# Reading a nanobody interface on a DOMON-like domain, one mutant at a time

The target is a DOMON-like domain-containing protein from Bacteria; the sequence shown may be one domain of it.

Target sequence: MTAFSLHPFPDQDSDGVTIRGAIAHTEQALVLSFLLQGNLGGLVLPTATEEKRCDNLWQATCLEMFWAEEGEKNYWELNLAPSGAWNVYAFTGYRTGMREEGRIGEPIITTHRTADSFSLTAELRIGILHLDNAPLRVGVSTVLKHRDSRLSYWALAHPEERPDFHAPKTFLLLV

The binder is a nanobody, a single antibody domain that binds mainly through three loops, CDR1 to CDR3. Both chains are numbered sequentially.

Starting binder sequence: QVQLQESGGGLVQAGGSLRLSCAASGNTDSLYLMGWYRQAPGKEREFVAAITWNGNAFYADSVKGRFTISRDNAKNTVYLQMNSLKPEDTAVYYCASIFLGYWGQGTQVTVSS

Folding the sequences together gives this model.
């Protein structure tokens, strides 16, 4: 597995929170793990509910992974809520042609929470997409919803003047 | 800081078994994701297996079905049970705290044909 850290958008306060992750590409799956540590009391982290596929998860705390084949303009986005809610979208190009990816089924999600940490591991079976030409380019990001209703934006890098998780140059991991 | 110490390596014939141990000491409060990696001479270090705090395990395709990772959180120890060993499994095996980037010194495993 390849480890990484997420960084808050420049000029945002981290509020005493750090976000680390790890990713692996196996024959049939992407395995994504997140660790949030620190002052979690200021965050909205819903407890586990029935896992379900739904839209607009980015309007609250949302863990995100993007992947593309090297040299291709099309890509996918996984959204994961701390509750276990999820969705996968396919894009034909930068923010275009968005549709729900119907070939992808429910990820296997495991969570662990302590007083000052939250971890989530998702195993997403992507074999049905036939992306056997490794390596994949991967972007990782997180939207945190704070109890005062503020959103903060976390990513591998922030090359733009505003948060933009879809920018191809933010897909910095090769897996 | 965290110190990781591997043990249990050695010489074994092909088809044999070994069990590696990784004892963690120091500030062990952050051992959420632990793993095993290996490096053969002249090759890059490669992922072998990982285990979450609550025991979910993930494997490289080359070892799946032959190797089992486990952990004992009370002892801060991670194990790698290696069965049906092949000459291709010959390497130095490293324990890692994956999120934090801490590594052990490694233990040699040699599988003879």
């Amino acid at each position: 597995m390849t480890a990484f850290s997420l960084h808050p958008f420049p000029d945002q306060d981290s509020d005493g929170v750090t976000i680390r992750g790890a990713i692996a590409h196996t024959e049939q799956a992407l395995v994504l793990s997140f660790l949030l540590q620190g002052n979690l009391g200021g965050l909205v982290l819903p407890t586990a509910t029935e896992e379900k596929r739904c839209d607009n998860l980015w309007q609250a705390t949302c863990l995100e992974m993007f992947w593309a084949e090297e040299g291709e303009k099309n890509y996918w986005e996984l959204n994961l809520a701390p509750s276990g809610a999820w969705n996968v979208y396919a894009f034909t190009g930068y923010r275009t042609g968005m549709r729900e990816e119907g070939r992808i089924g429910e990820p296997i999600i495991t969570t662990h929470r302590t007083a000052d940490s939250f971890s989530l591991t998702a195993e997403l079976r992507i074999g049905i997409l036939h992306l056997d030409n490794a390596p994949l380019r991967v972007g990782v990001s997180t939207v945190l919803k704070h109890r005062d209703s503020r959103l903060s934006y976390w990513a591998l890098a922030h090359p733009e003047e505003r948060p933009d998780f879809h920018a191809p140059k933010t897909f910095l991991l090769l897996v | 800081q965290v110190q990781l110490q591997e043990s249990g390596g050695g010489l074994v014939q092909a088809g044999g078994s070994l069990r590696l141990s990784c004892a963690a000491s120091g500030n062990t409060d952050s051992l959420y994701l632990m793993g095993w990696y290996r490096q053969a001479p002249g090759k890059e270090r490669e992922f072998v297996a990982a285990i979450t705090w609550n025991g979910n395990a993930f494997y490289a395709d080359s070892v799946k079905g032959r190797f089992t990772i486990s952990r004992d959180n009370a002892k801060n120890t991670v194990y790698l049970q290696m069965n049906s060993l092949k000459p291709e499994d010959t390497a130095v095996y490293y324990c890692a705290s994956i999120f934090l980037g801490y590594w052990g010194q490694g233990t040699q495993v040699t599988v003879s044909s």

The site is mostly a face of β-strands. One part is greasy, with target Val31, Phe34 and Leu35 near the loop residue Met1. Another is polar, with Thr110, Thr111, His112, Ser117 and Ser119. Charge comes from Arg20, Glu27, Asp116 and Glu123. In the starting model, CDR3 covers the greasy part, CDR2 lies along the threonines, and CDR1 reaches Met1, Leu35 and Ser117.

Structures and outcomes alike are computed: each change in binding is a prediction, and none has been measured.

Each mutant is compared with the baseline, the best design so far.

## 1. Positions 98 and 99

In CDR3, leucine replaces Ile98 and tryptophan replaces Phe99. Can a reshaped and an enlarged side chain serve here?

The double mutant is predicted to impair binding severely, so the baseline stays. There, Ile98 packs against target Met1, while Phe99 covers Arg20, Gly21, Ser33, Phe34 and Leu35. The mutant has no reliable modelled pose, so its contacts cannot be compared. Tryptophan's extra bulk may fit poorly, but the two substitutions are not separated.

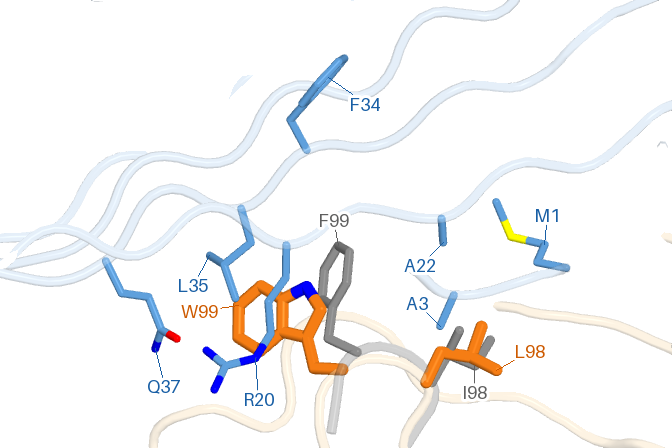
Tryptophan in place of Phe99 and leucine in place of Ile98, laid onto the earlier design's pose, near target Met1, Arg20, Phe34 and Leu35; old side chains are gray, new ones orange and target residues blue. Only one of the repeated predictions is pictured each time, with dashes for its possible hydrogen bonds; the text goes by what most predictions agree on, which may be fewer bonds.

## 2. Positions 30 and 99

Aspartate replaces Ser30 in CDR1, and alanine replaces Phe99 in CDR3. What do a new charge and a lost ring do?

Predicted affinity decreases greatly, and the baseline is kept. Ser30 has only a marginal contact with target Gln37, whereas Phe99 spans five target residues. Alanine is too small to replace that aromatic surface, a likely reason for the loss, though aspartate could contribute. The mutant's pose is too uncertain to say more.

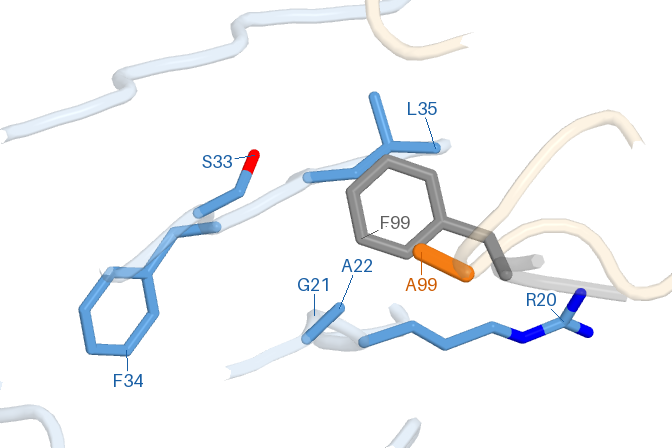
Alanine in place of Phe99, near target Arg20, Gly21, Ser33, Phe34 and Leu35.

## 3. Position 33

Histidine takes the place of Leu33 in CDR1. Does a polar ring suit this spot?

This mutant is expected to reduce affinity sharply; the baseline is unchanged. Leu33 packs against target Met1, a contact between two greasy side chains. Histidine is more polar, which probably suits Met1 less well. No trustworthy pose is available to show where it goes.

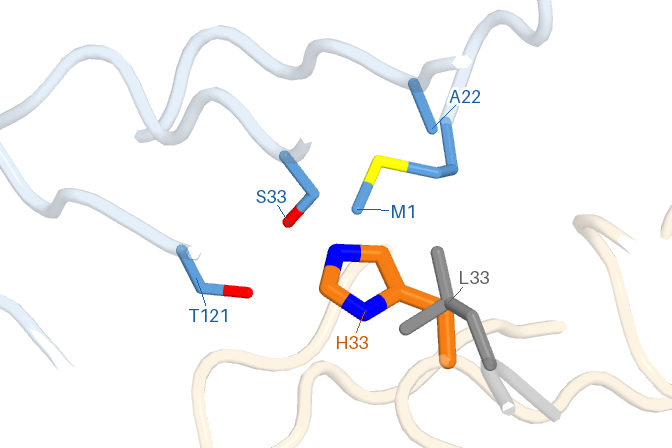
Histidine in place of Leu33, near target Met1, Ala22, Ser33 and Thr121.

## 4. Positions 53 and 56

Two CDR2 substitutions come together: aspartate for Trp53 and serine for Asn56. Can small polar groups serve the polar strand?

The pair is predicted to impair binding, plainly but not drastically, and is not carried forward. Trp53 packs on target His112; Asp53 still touches it and adds a hydrogen bond. Asn56 gives up its hydrogen bond to Thr110, as Ser56 hardly reaches it. Leu100 also loses its packing on Arg20. The smaller side chains probably cover less of the target, but the share of each is unknown.

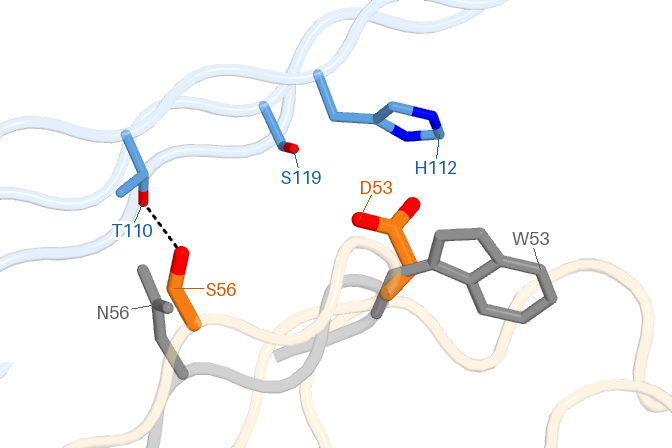
Aspartate in place of Trp53 and serine in place of Asn56, near target Thr110, His112 and Ser119.

## 5. Positions 32 and 56

Asparagine replaces Tyr32 in CDR1, and valine replaces Asn56 in CDR2. What happens when one position becomes smaller and the other greasier?

Predicted affinity is about level with the baseline, which therefore stands. Tyr32 packs on target Leu35 and Ser117 and hydrogen-bonds to Ser117; Asn32 hydrogen-bonds to Ser119 instead. At position 56, a hydrogen bond to Thr110 gives way to packing on the same residue. The new contacts may roughly offset the lost ones.

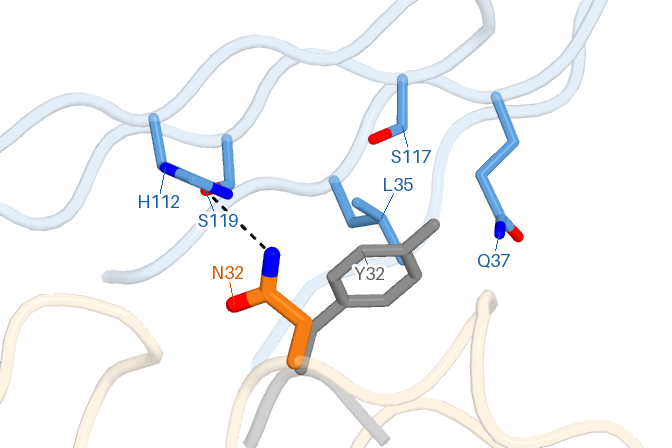
Asparagine in place of Tyr32, near target Leu35, Gln37, His112, Ser117 and Ser119.

## 6. Position 33 again

Arginine now replaces Leu33. Could a long, charged side chain work in CDR1 at this point?

It is expected to reduce affinity greatly, and the baseline remains. Leucine's packing on target Met1 is again what is at stake. A positive charge is a poor match for that greasy neighbor, which plausibly explains the drop, although no dependable pose shows the new contacts.

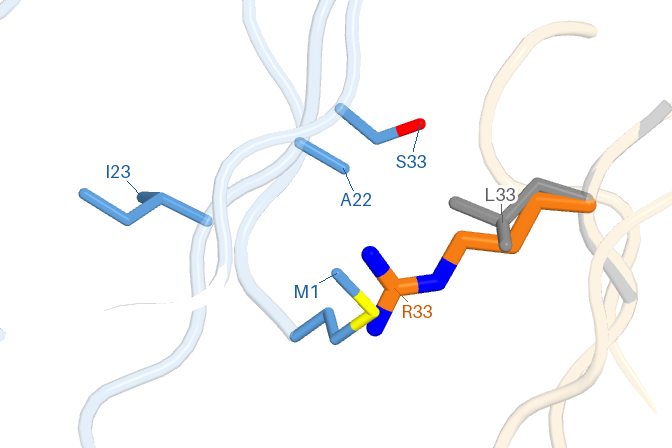
Arginine in place of Leu33, laid onto the earlier design's pose, near target Met1, Ala22, Ile23 and Ser33.

## 7. Positions 58 and 98

Leucine replaces both Phe58 in CDR2 and Ile98 in CDR3. Is greasy character enough, whatever the shape?

For this pair, predicted affinity falls steeply, leaving the baseline in place. Phe58 packs on target Val31 and Thr121, and Ile98 on Met1. Both replacements stay greasy, so lost polarity matching is not the issue; shape may be. With no confident placement and two simultaneous changes, the cause stays open.

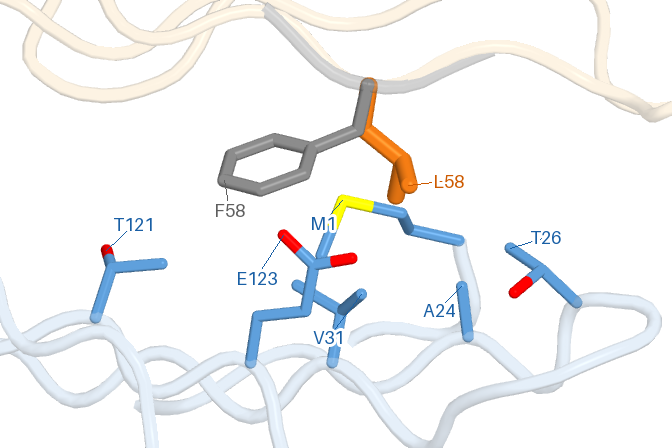
Leucine in place of Phe58, laid onto the earlier design's pose, near target Met1, Val31, Thr121 and Glu123.

## 8. Positions 33 and 100

Tryptophan replaces Leu33 in CDR1, and aspartate replaces Leu100 in CDR3. Do a larger greasy group and a negative charge help?

Together they are predicted to impair binding severely, and the baseline holds. Leu33 packs on target Met1 and Leu100 on Arg20. Tryptophan may be too bulky for its position, but the model settles on no clear pose and the two effects cannot be divided.

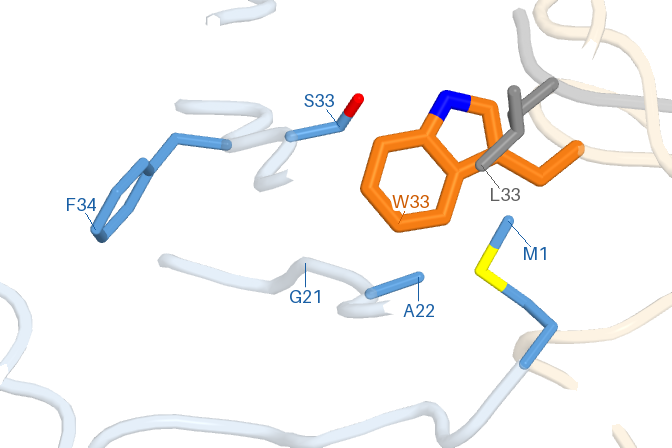
Tryptophan in place of Leu33, near target Met1, Gly21, Ala22, Ser33 and Phe34.

## 9. Position 52

Asparagine replaces Thr52 in CDR2. What does a polar amide do among the target's threonines?

It is predicted to improve binding, and this mutant becomes the new baseline. Thr52 packs on target Thr121; Asn52 instead hydrogen-bonds to Thr110. That polar partnership is a reasonable explanation for the gain.

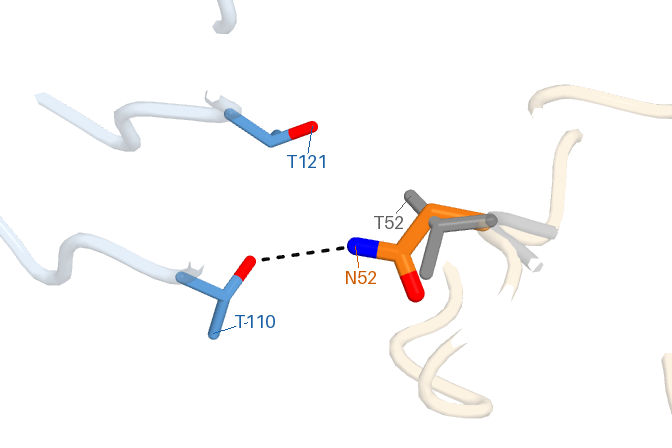
Asparagine in place of Thr52, near target Thr110 and Thr121.

## 10. Position 99 alone

With Asn52 in place, serine replaces Phe99 in CDR3 and nothing else changes. How much rests on this one ring?

Predicted affinity decreases greatly, so the Asn52 baseline stays. Phe99 packs across target Arg20, Gly21, Ser33, Phe34 and Leu35. Serine is small and polar and cannot supply the same greasy surface, the probable reason here. Its own contacts remain unresolved.

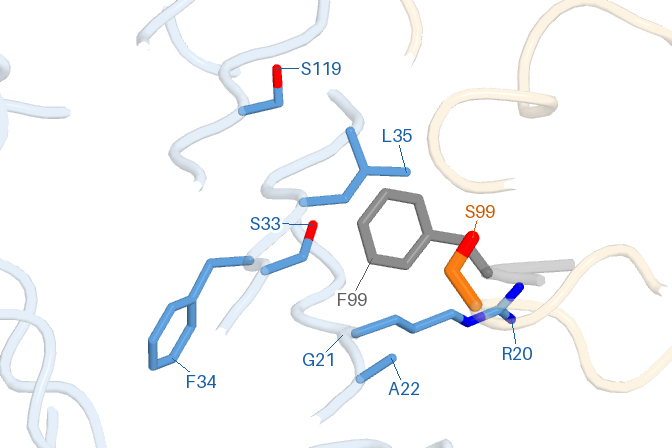
Serine in place of Phe99, near target Arg20, Gly21, Ser33, Phe34 and Leu35.

## 11. Position 100 alone

Aspartate replaces Leu100 in CDR3, this time by itself. Does a negative charge near target Arg20 pay off?

The mutant is expected to reduce affinity, a plain loss, and is set aside. Leu100 only grazes Arg20 and Gln37 in the baseline, while Asp100 forms a salt bridge with Arg20. The charges match, so the listed contacts do not explain the result.

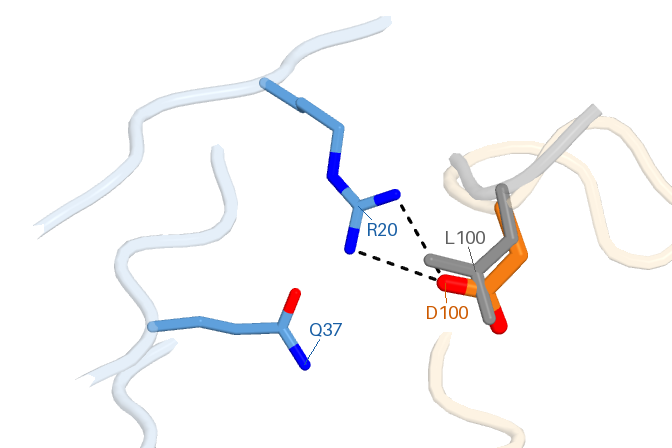
Aspartate in place of Leu100, near target Arg20 and Gln37.

## 12. Positions 32 and 52

Threonine replaces Tyr32 in CDR1, and serine replaces Asn52 in CDR2. Can two short hydroxyl side chains hold the polar strands?

They are predicted to impair binding severely; the baseline persists. Tyr32 packs on target Leu35, His112 and Ser117 and hydrogen-bonds to Ser117, whereas Thr32 packs only on Ser119. Ser52 loses the hydrogen bond to Thr110. Phe58 gains packing on Glu123, but Asp61 loses Thr26. Reduced reach is a likely factor, shared in unknown proportion.

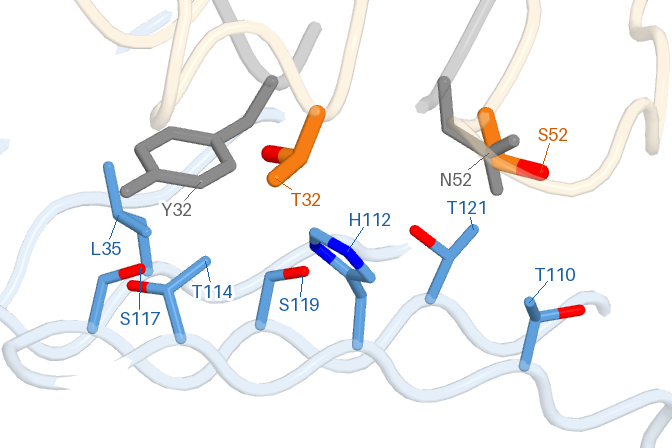
Threonine in place of Tyr32 and serine in place of Asn52, near target Leu35, Thr110, His112, Ser117 and Ser119.

## 13. Position 54

Methionine replaces Asn54 in CDR2. Does a flexible greasy side chain do the work of an amide?

Predicted affinity is essentially unchanged, so the substitution is not adopted. The Asn54 side chain hydrogen-bonds to the backbone of target Thr111; Met54 packs on His112 instead. One contact seems to compensate for the other.

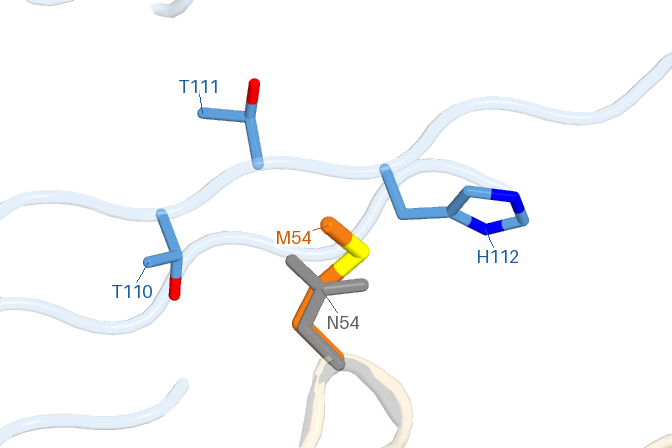
Methionine in place of Asn54, near target Thr110, Thr111 and His112.

## 14. Positions 30 and 52

Phenylalanine replaces Ser30 in CDR1, and histidine replaces Asn52 in CDR2. Do two larger rings bring more contact?

More contact appears at position 30, yet the pair is expected to reduce affinity sharply, and the baseline survives. Ser30 barely meets target Gln37; Phe30 packs on Gln37, Asp116 and Ser117. His52 trades the hydrogen bond to Thr110 for one to Ser119. Elsewhere, Trp53 loses a hydrogen bond to His112 and Phe99 its packing on Arg20. The added bulk may disturb these neighbors, though neither substitution can be singled out.

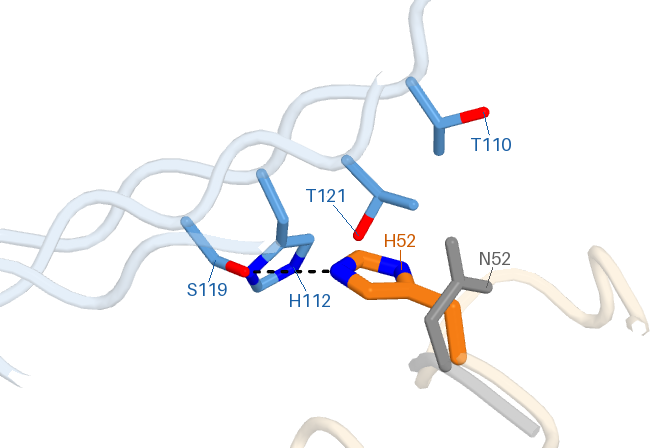
Histidine in place of Asn52, near target Thr110, His112, Ser119 and Thr121.

## 15. Positions 56 and 58

In CDR2, arginine replaces Asn56 and valine replaces Phe58. What follows from adding a charge and trimming a ring?

Predicted affinity increases greatly, and the double mutant becomes the baseline. Asn56 hardly touches target Thr110, while Arg56 packs on Ile108 and forms a salt bridge with Glu123. Val58 keeps Phe58's packing on Val31, loses Thr121 and gains Met1. Asn52 also gains a hydrogen bond to Thr121, and Asn54 packs on Thr110. The opposite charges of Arg56 and Glu123 probably help, but the pair is untested apart.

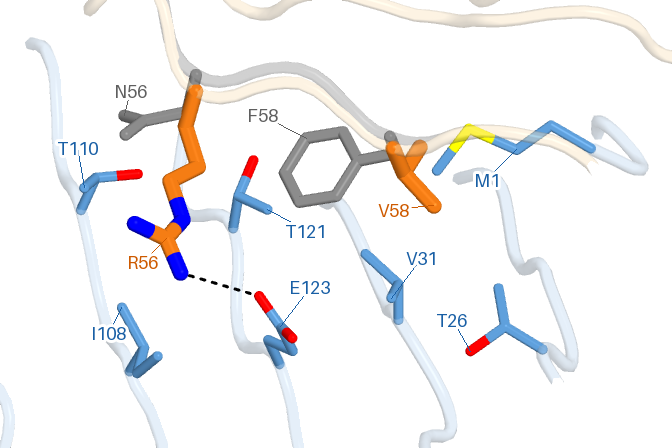
Arginine in place of Asn56 and valine in place of Phe58, near target Met1, Val31, Ile108, Thr121 and Glu123.

## 16. Positions 28 and 32

Isoleucine replaces Thr28 and leucine replaces Tyr32, both in CDR1. Can greasy side chains stand in for a hydroxyl and a phenol?

The pair is predicted to improve binding and is carried forward. Thr28 has no steady target contact; Ile28 packs on target Thr114. Leu32 keeps Tyr32's packing on His112 but loses Leu35 and Ser117, including a hydrogen bond. Asp29 gains hydrogen bonds to Gln37 and Ser117, despite sitting near the like-charged Asp116, and Trp53 loses its hydrogen bond to His112. The new contacts may outweigh the lost ones, with credit undivided.

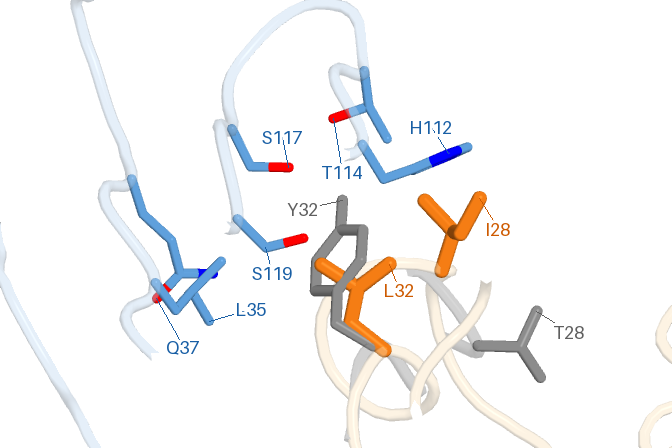
Leucine in place of Tyr32 and isoleucine in place of Thr28, near target Leu35, Gln37, His112, Thr114 and Ser117.

## The design that results

The overall best is this last mutant, carrying Ile28, Leu32, Asn52, Arg56 and Val58. It is predicted to bind far more strongly than the starting design, with a confident modelled interface.

Final binder sequence: QVQLQESGGGLVQAGGSLRLSCAASGNIDSLLLMGWYRQAPGKEREFVAAINWNGRAVYADSVKGRFTISRDNAKNTVYLQMNSLKPEDTAVYYCASIFLGYWGQGTQVTVSS

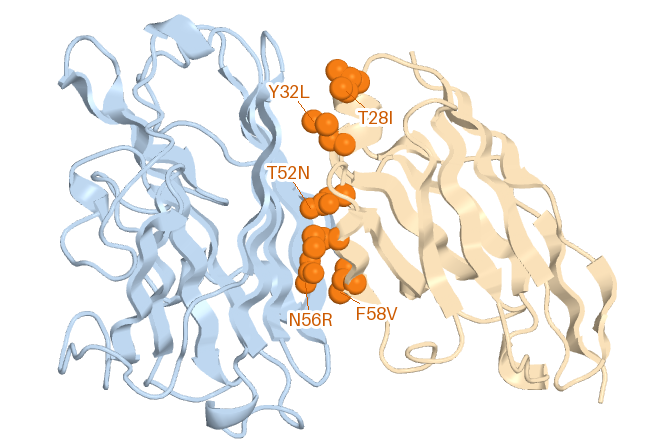
The whole final complex, with the target pale blue, the binder pale orange and the side chains that differ from the start as orange spheres.

## What this target wants from a binder

The predictions favor a greasy anchor in CDR3. Phe99 should stay: serine alone is costly, and alanine and tryptophan fail in company with other substitutions. Leu33, facing target Met1, also looks worth keeping, since histidine and arginine each fail alone. Leu100 is better left than made aspartate, even with Arg20 nearby.

Along the threonines, CDR2 favors asparagine at position 52. Arginine at 56 is promising because it can pair with Glu123, and valine at 58 is acceptable beside it, though their separate effects are unknown. Position 54 tolerates either asparagine or methionine.

In CDR1, position 32 does not strictly need tyrosine: leucine sits in the best design, and asparagine in a mutant that holds level. Isoleucine at 28 arrives with that leucine, so its own value is uncertain. The main things to avoid are polar or charged groups against Met1, loss of the Phe99 ring, and the assumption that one new hydrogen bond, salt bridge or extra contact guarantees a better predicted binder.